Student: The target is a pyridoxamine 5'-phosphate oxidase family protein from an unclassified Nocardia.

Target sequence: MALTLQERQEFLAQPHIGALAVAVGPDRAPLNVPIWYQYAPGGELWILTGVESVKLRRLRDAGRFSLMVQVVEPTVRYVTAEGSITRVEPMTDEMHREMATRYVPSDKVDAYLKSAEGFGDQVAVYMRPEKWLSADLGGYE

Starting binder: SFAMYMLALLQKMAREGGAEEILKEMLEAAEEAKKEAMENGTKEDKEEFLDDLYDVLQVSQTFRKKWPEVIERFAKALREAIKEVKEELKKQ

Co-folded model of the target and the binder:
Amino acid sequence: MALTLQERQEFLAQPHIGALAVAVGPDRAPLNVPIWYQYAPGGELWILTGVESVKLRRLRDAGRFSLMVQVVEPTVRYVTAEGSITRVEPMTDEMHREMATRYVPSDKVDAYLKSAEGFGDQVAVYMRPEKWLSADLGGYE
Amino acid sequence: SFAMYMLALLQKMAREGGAEEILKEMLEAAEEAKKEAMENGTKEDKEEFLDDLYDVLQVSQTFRKKWPEVIERFAKALREAIKEVKEELKKQ
């Protein structure tokens, strides 16, 4: 069964590991990689990537991306959100901490952020969800 | 992709255990992917692999609470690979 809009948004708001998909061009399959993301219901979805990354070049060229999240327990569910990129902004320390806090245990966030200082300059890439796909396929058996 | 494969292994570890065997498999696959990129890859292939290394380094931290030693050993290997790929890219 498809999820309601509220259910899709609430599911996406949980810190699942996302599968990012970005069009690359007519001669290649889309870029498809795992990624941390931030999302609050009704708002924009954003990701972080290096300013010199191939990922950022593909994102800028495509002007849009999709992100899928899924679980297999207690039921098999997924949500995909797709939309246009609305803005790209330099990553602030506050953005970096906000993202890390979603996925890293609270007592490890400072250590993670210190270790990540070697990643170089990053940007936040924002997307407005425009199209949704979702299903709850239930449990097995 | 290399990054999706690593995520699948991390998720298998989380579901089934077997952390040392999974770590060994992740390290072997990372070394093989690095060797392929370094020996046979174009500049773009190496840049894409560098992206993959950063992606895996990031998302693997999701698993750090329950497997701190495994994730730290994996992260150390990824940082070493990142350094090697960055040095190779400077030569091009």

Tutor: All structures and binding effects here are computed, and none has been measured.

Student: What do Asp51 to Glu and Val59 to Leu do to the binder? Asp51 touches the target's Ser53, hydrogen-bonds to the Val54 and Lys55 backbone, and salt-bridges Lys55. Val59 rests on target Ile17, Pro34 and Ile35.

Tutor: Computed binding goes down sharply. Both replacements keep those partners, but binder Glu47 and Glu48 lose salt bridges to target Arg57 and Arg58, respectively. Longer side chains may shift the helix, though neither edit can be singled out.

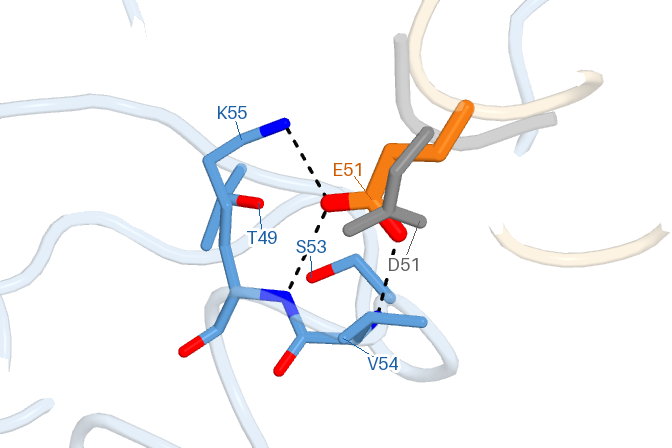
Asp51 to Glu near target Ser53, Val54 and Lys55, with the old side chain gray, the new one orange and target residues blue. Only one of the repeated predictions is pictured each time, with dashes for its possible hydrogen bonds; the discussion ignores those that don't recur across predictions.

Student: What about Asp55 to Glu with Thr62 to Asp? Binder Asp55 pairs with target Lys55, while Thr62 touches target Ile17 and hydrogen-bonds to Trp36.

Tutor: This mutant is predicted to bind much worse. Those contacts survive and Asp62 reaches target Tyr103, but binder Phe63 leaves Ile17, and binder Gln58 loses its bond to the Trp36 backbone. A charge beside nonpolar Ile17 may be costly.

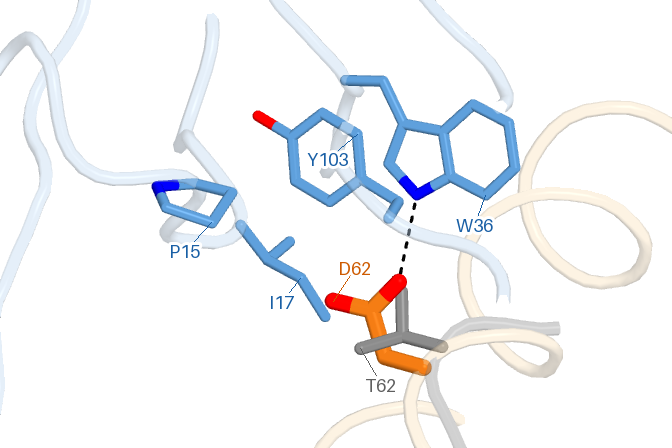
Thr62 to Asp near target Ile17, Trp36 and Tyr103.

Student: And Arg64 to Ile? The arginine has no consistent partner on the target.

Tutor: The edit is predicted to be beneficial, and this mutant becomes the current lead. Ile64 settles against target Pro105 and Lys108. It probably gains nonpolar contact while removing a positive charge near that lysine.

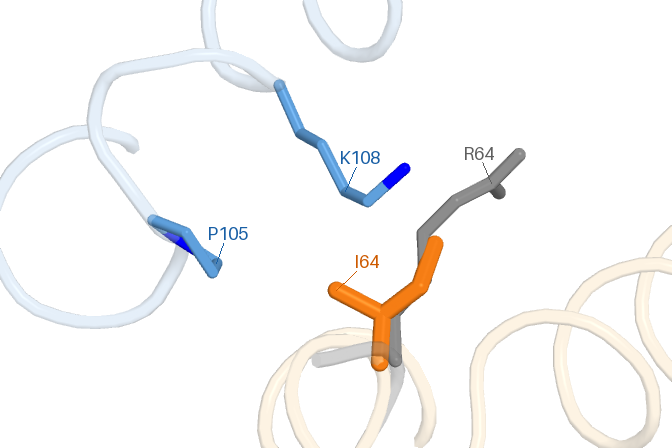
Arg64 to Ile beside target Pro105 and Lys108.

Student: Suppose the current lead takes Asp51 to Tyr and Lys65 to Glu. Asp51 holds the target's Ser53 to Lys55 stretch, and Lys65 touches target Pro105.

Tutor: The pair is computed to be unfavorable. Glu65 still meets Pro105, but Tyr51 merely lies against target Glu52 and Ser53. Losing the aspartate's hydrogen bonds and salt bridge is a plausible cause.

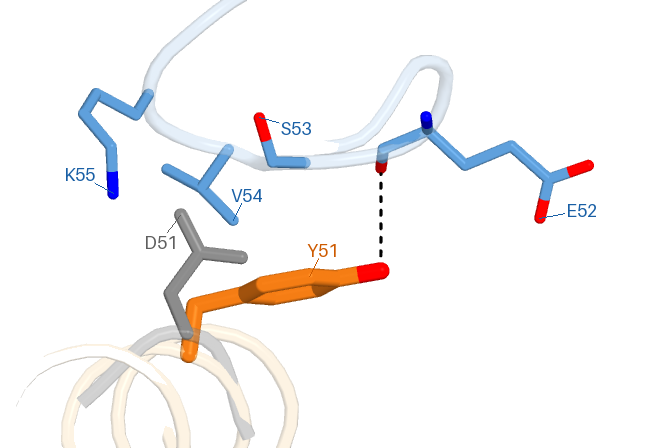
Asp51 to Tyr near target Glu52, Ser53, Val54 and Lys55.

Student: How does Asp51 to Tyr fare alone, replacing that same partner of target Val54 and Lys55?

Tutor: Computed binding goes down steeply. Tyr51 again forfeits those bonds, and binder Glu48 loses target Arg58. The site seems to suit a small carboxylate, which can accept backbone hydrogen bonds while pairing with lysine. The contacts don't establish why the double mutant suffers less.

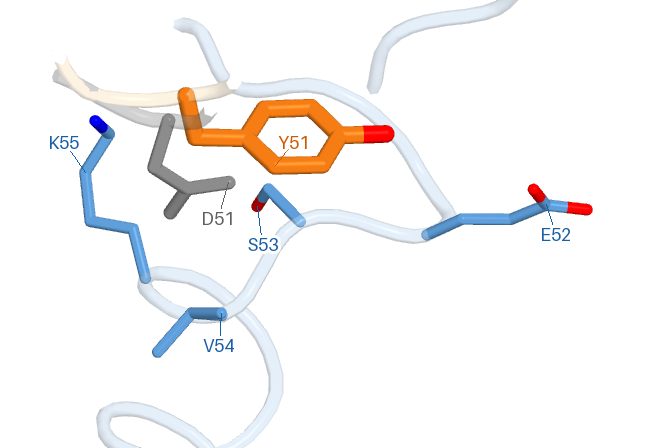
Asp51 to Tyr on its own, beside target Glu52 through Lys55.

Student: What happens with Tyr54 to Glu and Val59 to Thr? Binder Tyr54 leans on target Phe119, and Val59 on Ile17, Pro34 and Ile35.

Tutor: Together they are predicted to be neutral, so the current lead stands. Both new residues keep the same partners. Threonine has nearly valine's branched shape, which may preserve the fit.

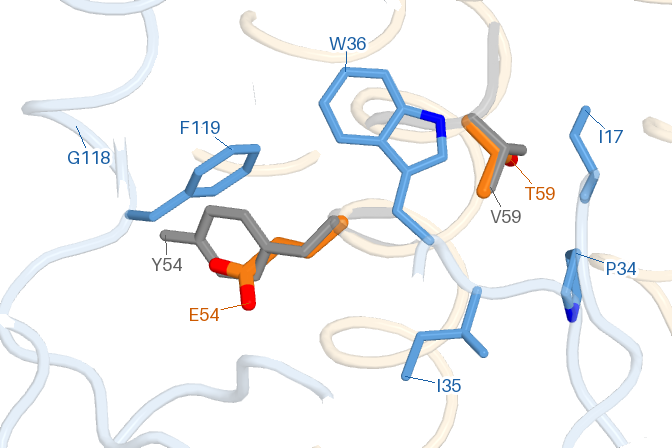
Val59 to Thr and Tyr54 to Glu, with target Ile17, Pro34, Ile35 and Phe119.

Student: And Glu48 to His? The glutamate bridges to target Arg28 and Arg58 and touches Val54.

Tutor: Computed binding hardly moves, and the edit is not kept. His48 retains only Val54. Those salt bridges may be worth little, perhaps because binder Glu44 pairs with the same arginines.

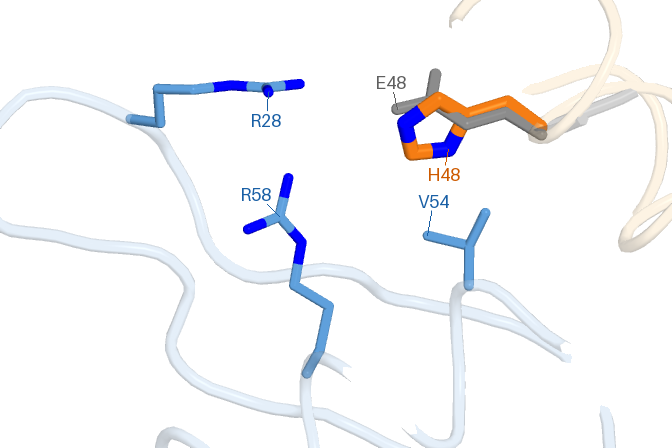
Glu48 to His near target Arg28, Val54 and Arg58.

Student: How about Leu7 to Met with Thr62 to Lys? Leu7 sits against target Ile17 and Pro34, and Thr62 against Ile17, bonded to Trp36.

Tutor: The mutant is predicted to bind worse. Met7 keeps leucine's partners. Lys62 stays on Ile17 but trades the Trp36 hydrogen bond for one to the target's Pro15 backbone. Charge may again fit poorly here, although neither substitution at 62 appears alone.

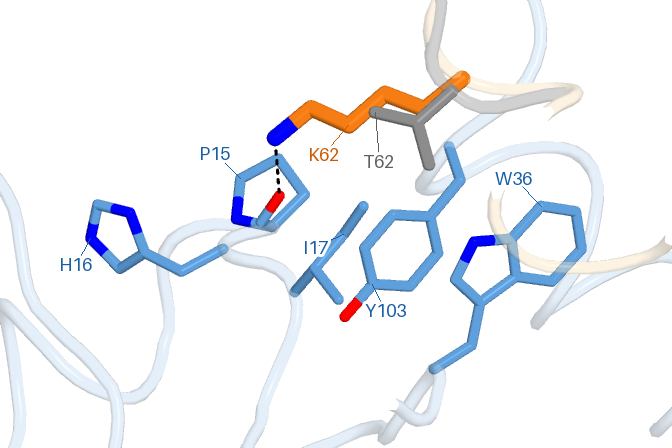
Thr62 to Lys near target Pro15, Ile17 and Trp36.

Student: What of Ala3 to Gly and Glu44 to Phe? Ala3 touches target Pro34, and Glu44 pairs with Arg28 and Arg58.

Tutor: Predicted binding is about unchanged, and the current lead stays. Gly3 only grazes Pro34, while Phe44 exchanges its salt bridges for contact with target Val54. Either the lost contacts matter little or the new packing compensates.

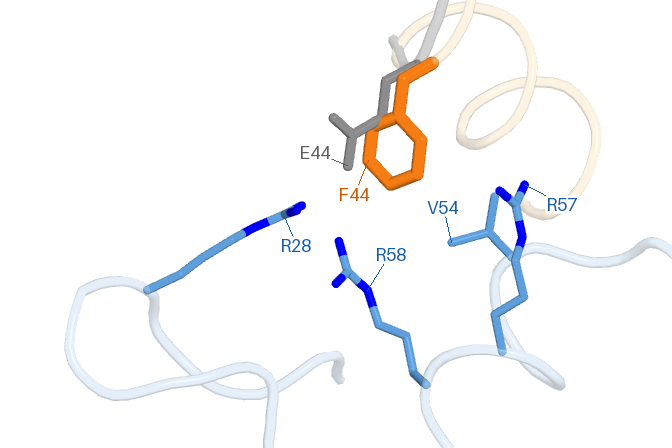
Glu44 to Phe near target Arg28, Val54 and Arg58.

Student: And Leu7 to His with Gln11 to Glu? Leu7 meets target Ile17 and Pro34, whereas Gln11 has no lasting contact.

Tutor: Computed binding goes up, making this the current lead, with Ile64 retained. His7 keeps both partners, Glu11 brushes Ile17, and binder Met4 now also touches target Asn32. These small changes don't clearly explain the gain or show which edit supplies it.

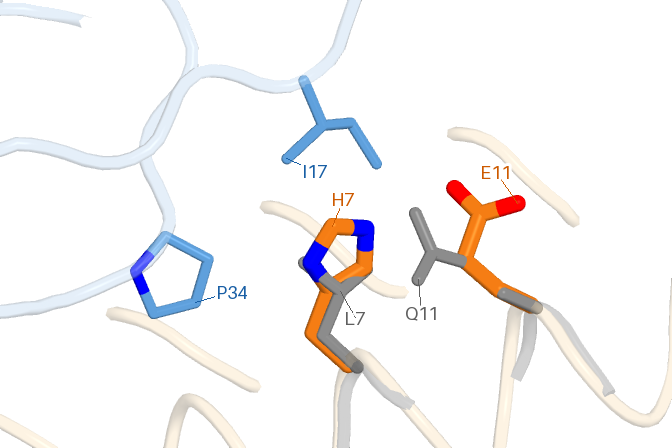
Leu7 to His and Gln11 to Glu beside target Ile17 and Pro34.

Student: What does Ile64 to Val do, given that the isoleucine lies on target Pro105 and Lys108?

Tutor: It is predicted to be neutral, and Ile64 stays. Valine reaches both residues too, so a smaller branched nonpolar side chain apparently suffices.

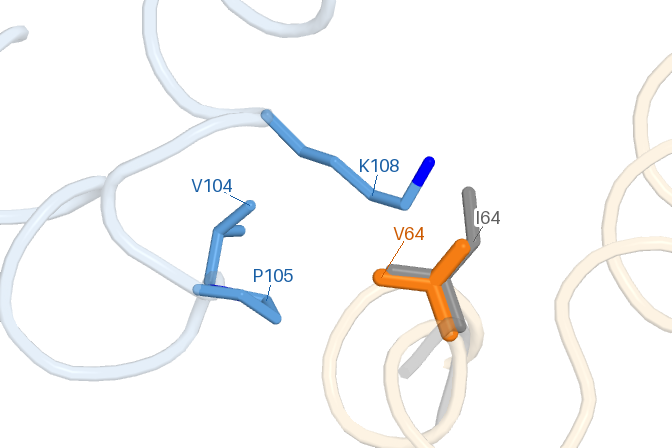
Ile64 to Val near target Pro105 and Lys108.

Student: And Val59 to Leu by itself, where valine contacts target Ile17, Pro34 and Ile35?

Tutor: That is computed to be unfavorable. Leu59 loses Ile35, and binder Phe63 loses Ile17, though new hydrogen bonds form to target Tyr103 and Tyr112. Since threonine is tolerated in its double mutant, compact shape probably matters more than greasiness.

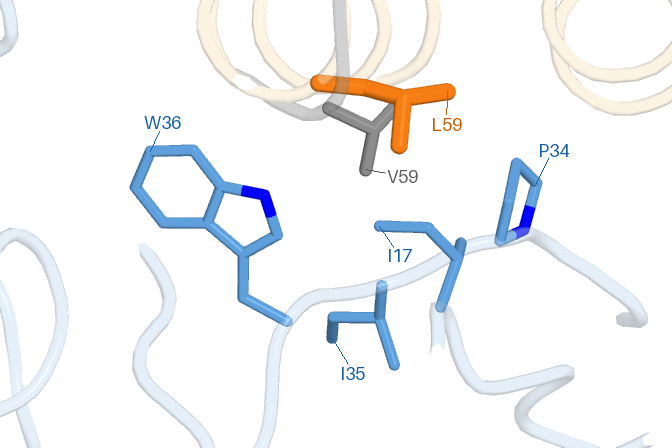
Val59 to Leu against target Ile17, Pro34 and Ile35.

Student: What about His7 to Phe with Glu47 to Arg? His7 touches target Ile17 and Pro34, and Glu47 salt-bridges Arg57.

Tutor: Computed binding goes down. Phe7 keeps histidine's partners, while Arg47 loses the bridge and only skims target Val54. Binder Glu44 picks up Arg57 instead. A positive charge facing this arginine-rich helix may be repelled, but Phe7 could also contribute.

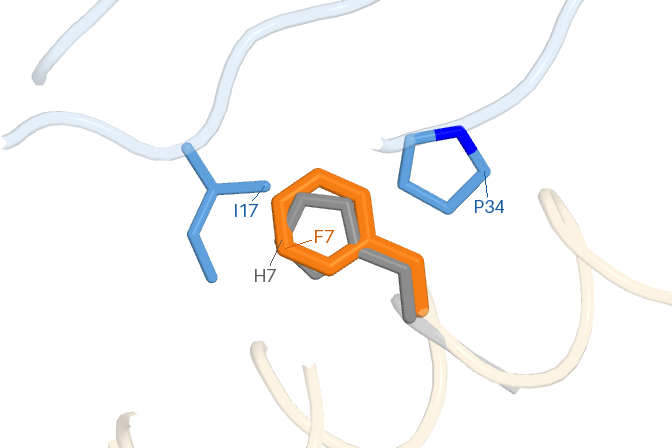
His7 to Phe beside target Ile17 and Pro34.

Student: How do Asp51 to Asn and Asp52 to Leu fare? Asp51 bonds to target Val54 and Lys55, and Asp52 scarcely reaches Val33.

Tutor: The pair is predicted to be strongly deleterious. Asn51 keeps the Val54 backbone bond but loses its hydrogen bond and salt bridge to Lys55. Leu52 remains marginal at Val33. Asparagine is about aspartate's size, so charge likely matters, although Leu52 may share the cost.

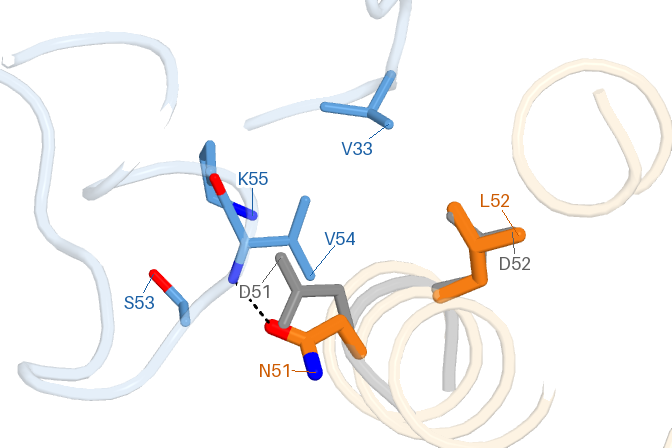
Asp51 to Asn and Asp52 to Leu near target Val33, Ser53, Val54 and Lys55.

Student: And Glu44 to Gly with Leu57 to Phe? Glu44 pairs with target Arg28 and Arg58, and binder Leu57 rests on target Phe119.

Tutor: Computed binding stays about level, so neither is kept. Gly44 has no stable contact, while Phe57 spreads across target Tyr112, Ser115 and Phe119. Loss and gain may cancel, or both may be minor.

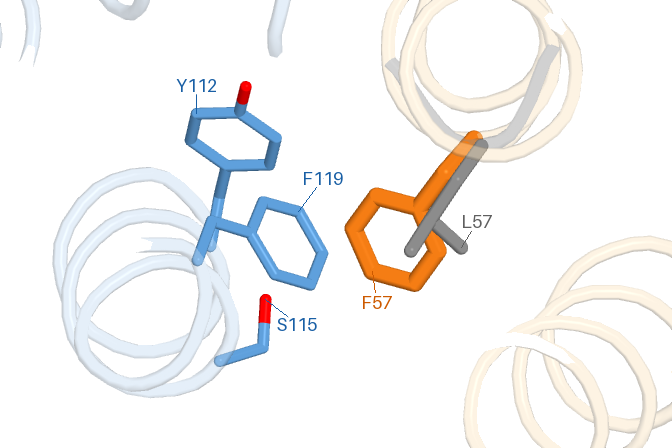
Leu57 to Phe among target Tyr112, Ser115 and Phe119.

Student: What comes of Met4 to Asn and Lys65 to Gly? Met4 lies along target Asn32, Val33 and Pro34, and Lys65 touches Pro105.

Tutor: This mutant is predicted to bind better and becomes the current lead. Asn4 hydrogen-bonds to the backbone and side chain of Asn32, while binder Ser1 loses its bond there. Gly65 makes only faint contact with target Pro105 and Lys108. Pairing with the strand may help, as may removing a charge near Lys108, but the effects aren't separated.

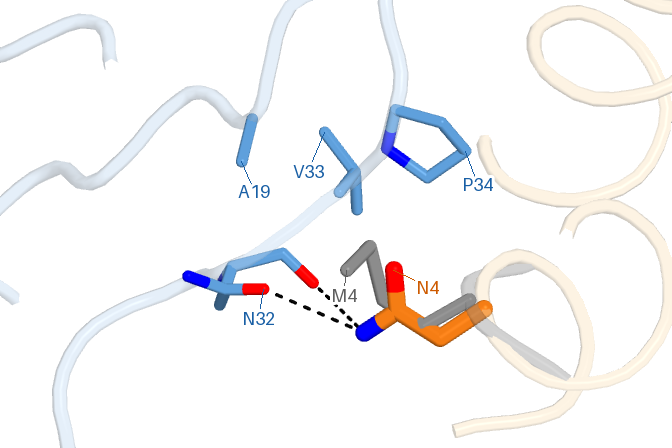
Met4 to Asn beside target Asn32, Val33 and Pro34.

Student: Which design is best overall?

Tutor: That one, which is predicted to bind far better than the start. It carries Met4 to Asn, Leu7 to His, Gln11 to Glu, Arg64 to Ile and Lys65 to Gly.

Final binder: SFANYMHALLEKMAREGGAEEILKEMLEAAEEAKKEAMENGTKEDKEEFLDDLYDVLQVSQTFIGKWPEVIERFAKALREAIKEVKEELKKQ

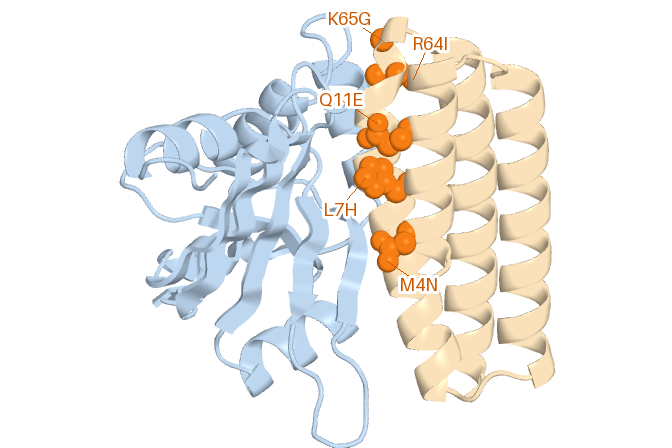
The final complex, with the target pale blue, the binder pale orange and side chains that differ from the start as orange spheres.

Student: So what does this target want from a binder?

Tutor: The predictions favor an interface built mainly on the binder's third helix. They favor Asp51 against target Val54 and Lys55, a compact branched residue at 59 on Ile17, Pro34 and Ile35, and Ile or Val at 64 on Pro105 and Lys108. Thr62 and Asp55 look worth keeping, while the acids at 44 and 48 appear individually replaceable. On the first helix, Asn4 by target Asn32 and His7 by Ile17 and Pro34 are favored, but only as tested, with Gly65 and Glu11 respectively.

The predictions argue against replacing Asp51 or putting leucine at 59 and, less certainly, against a charge at 62 or arginine at 47.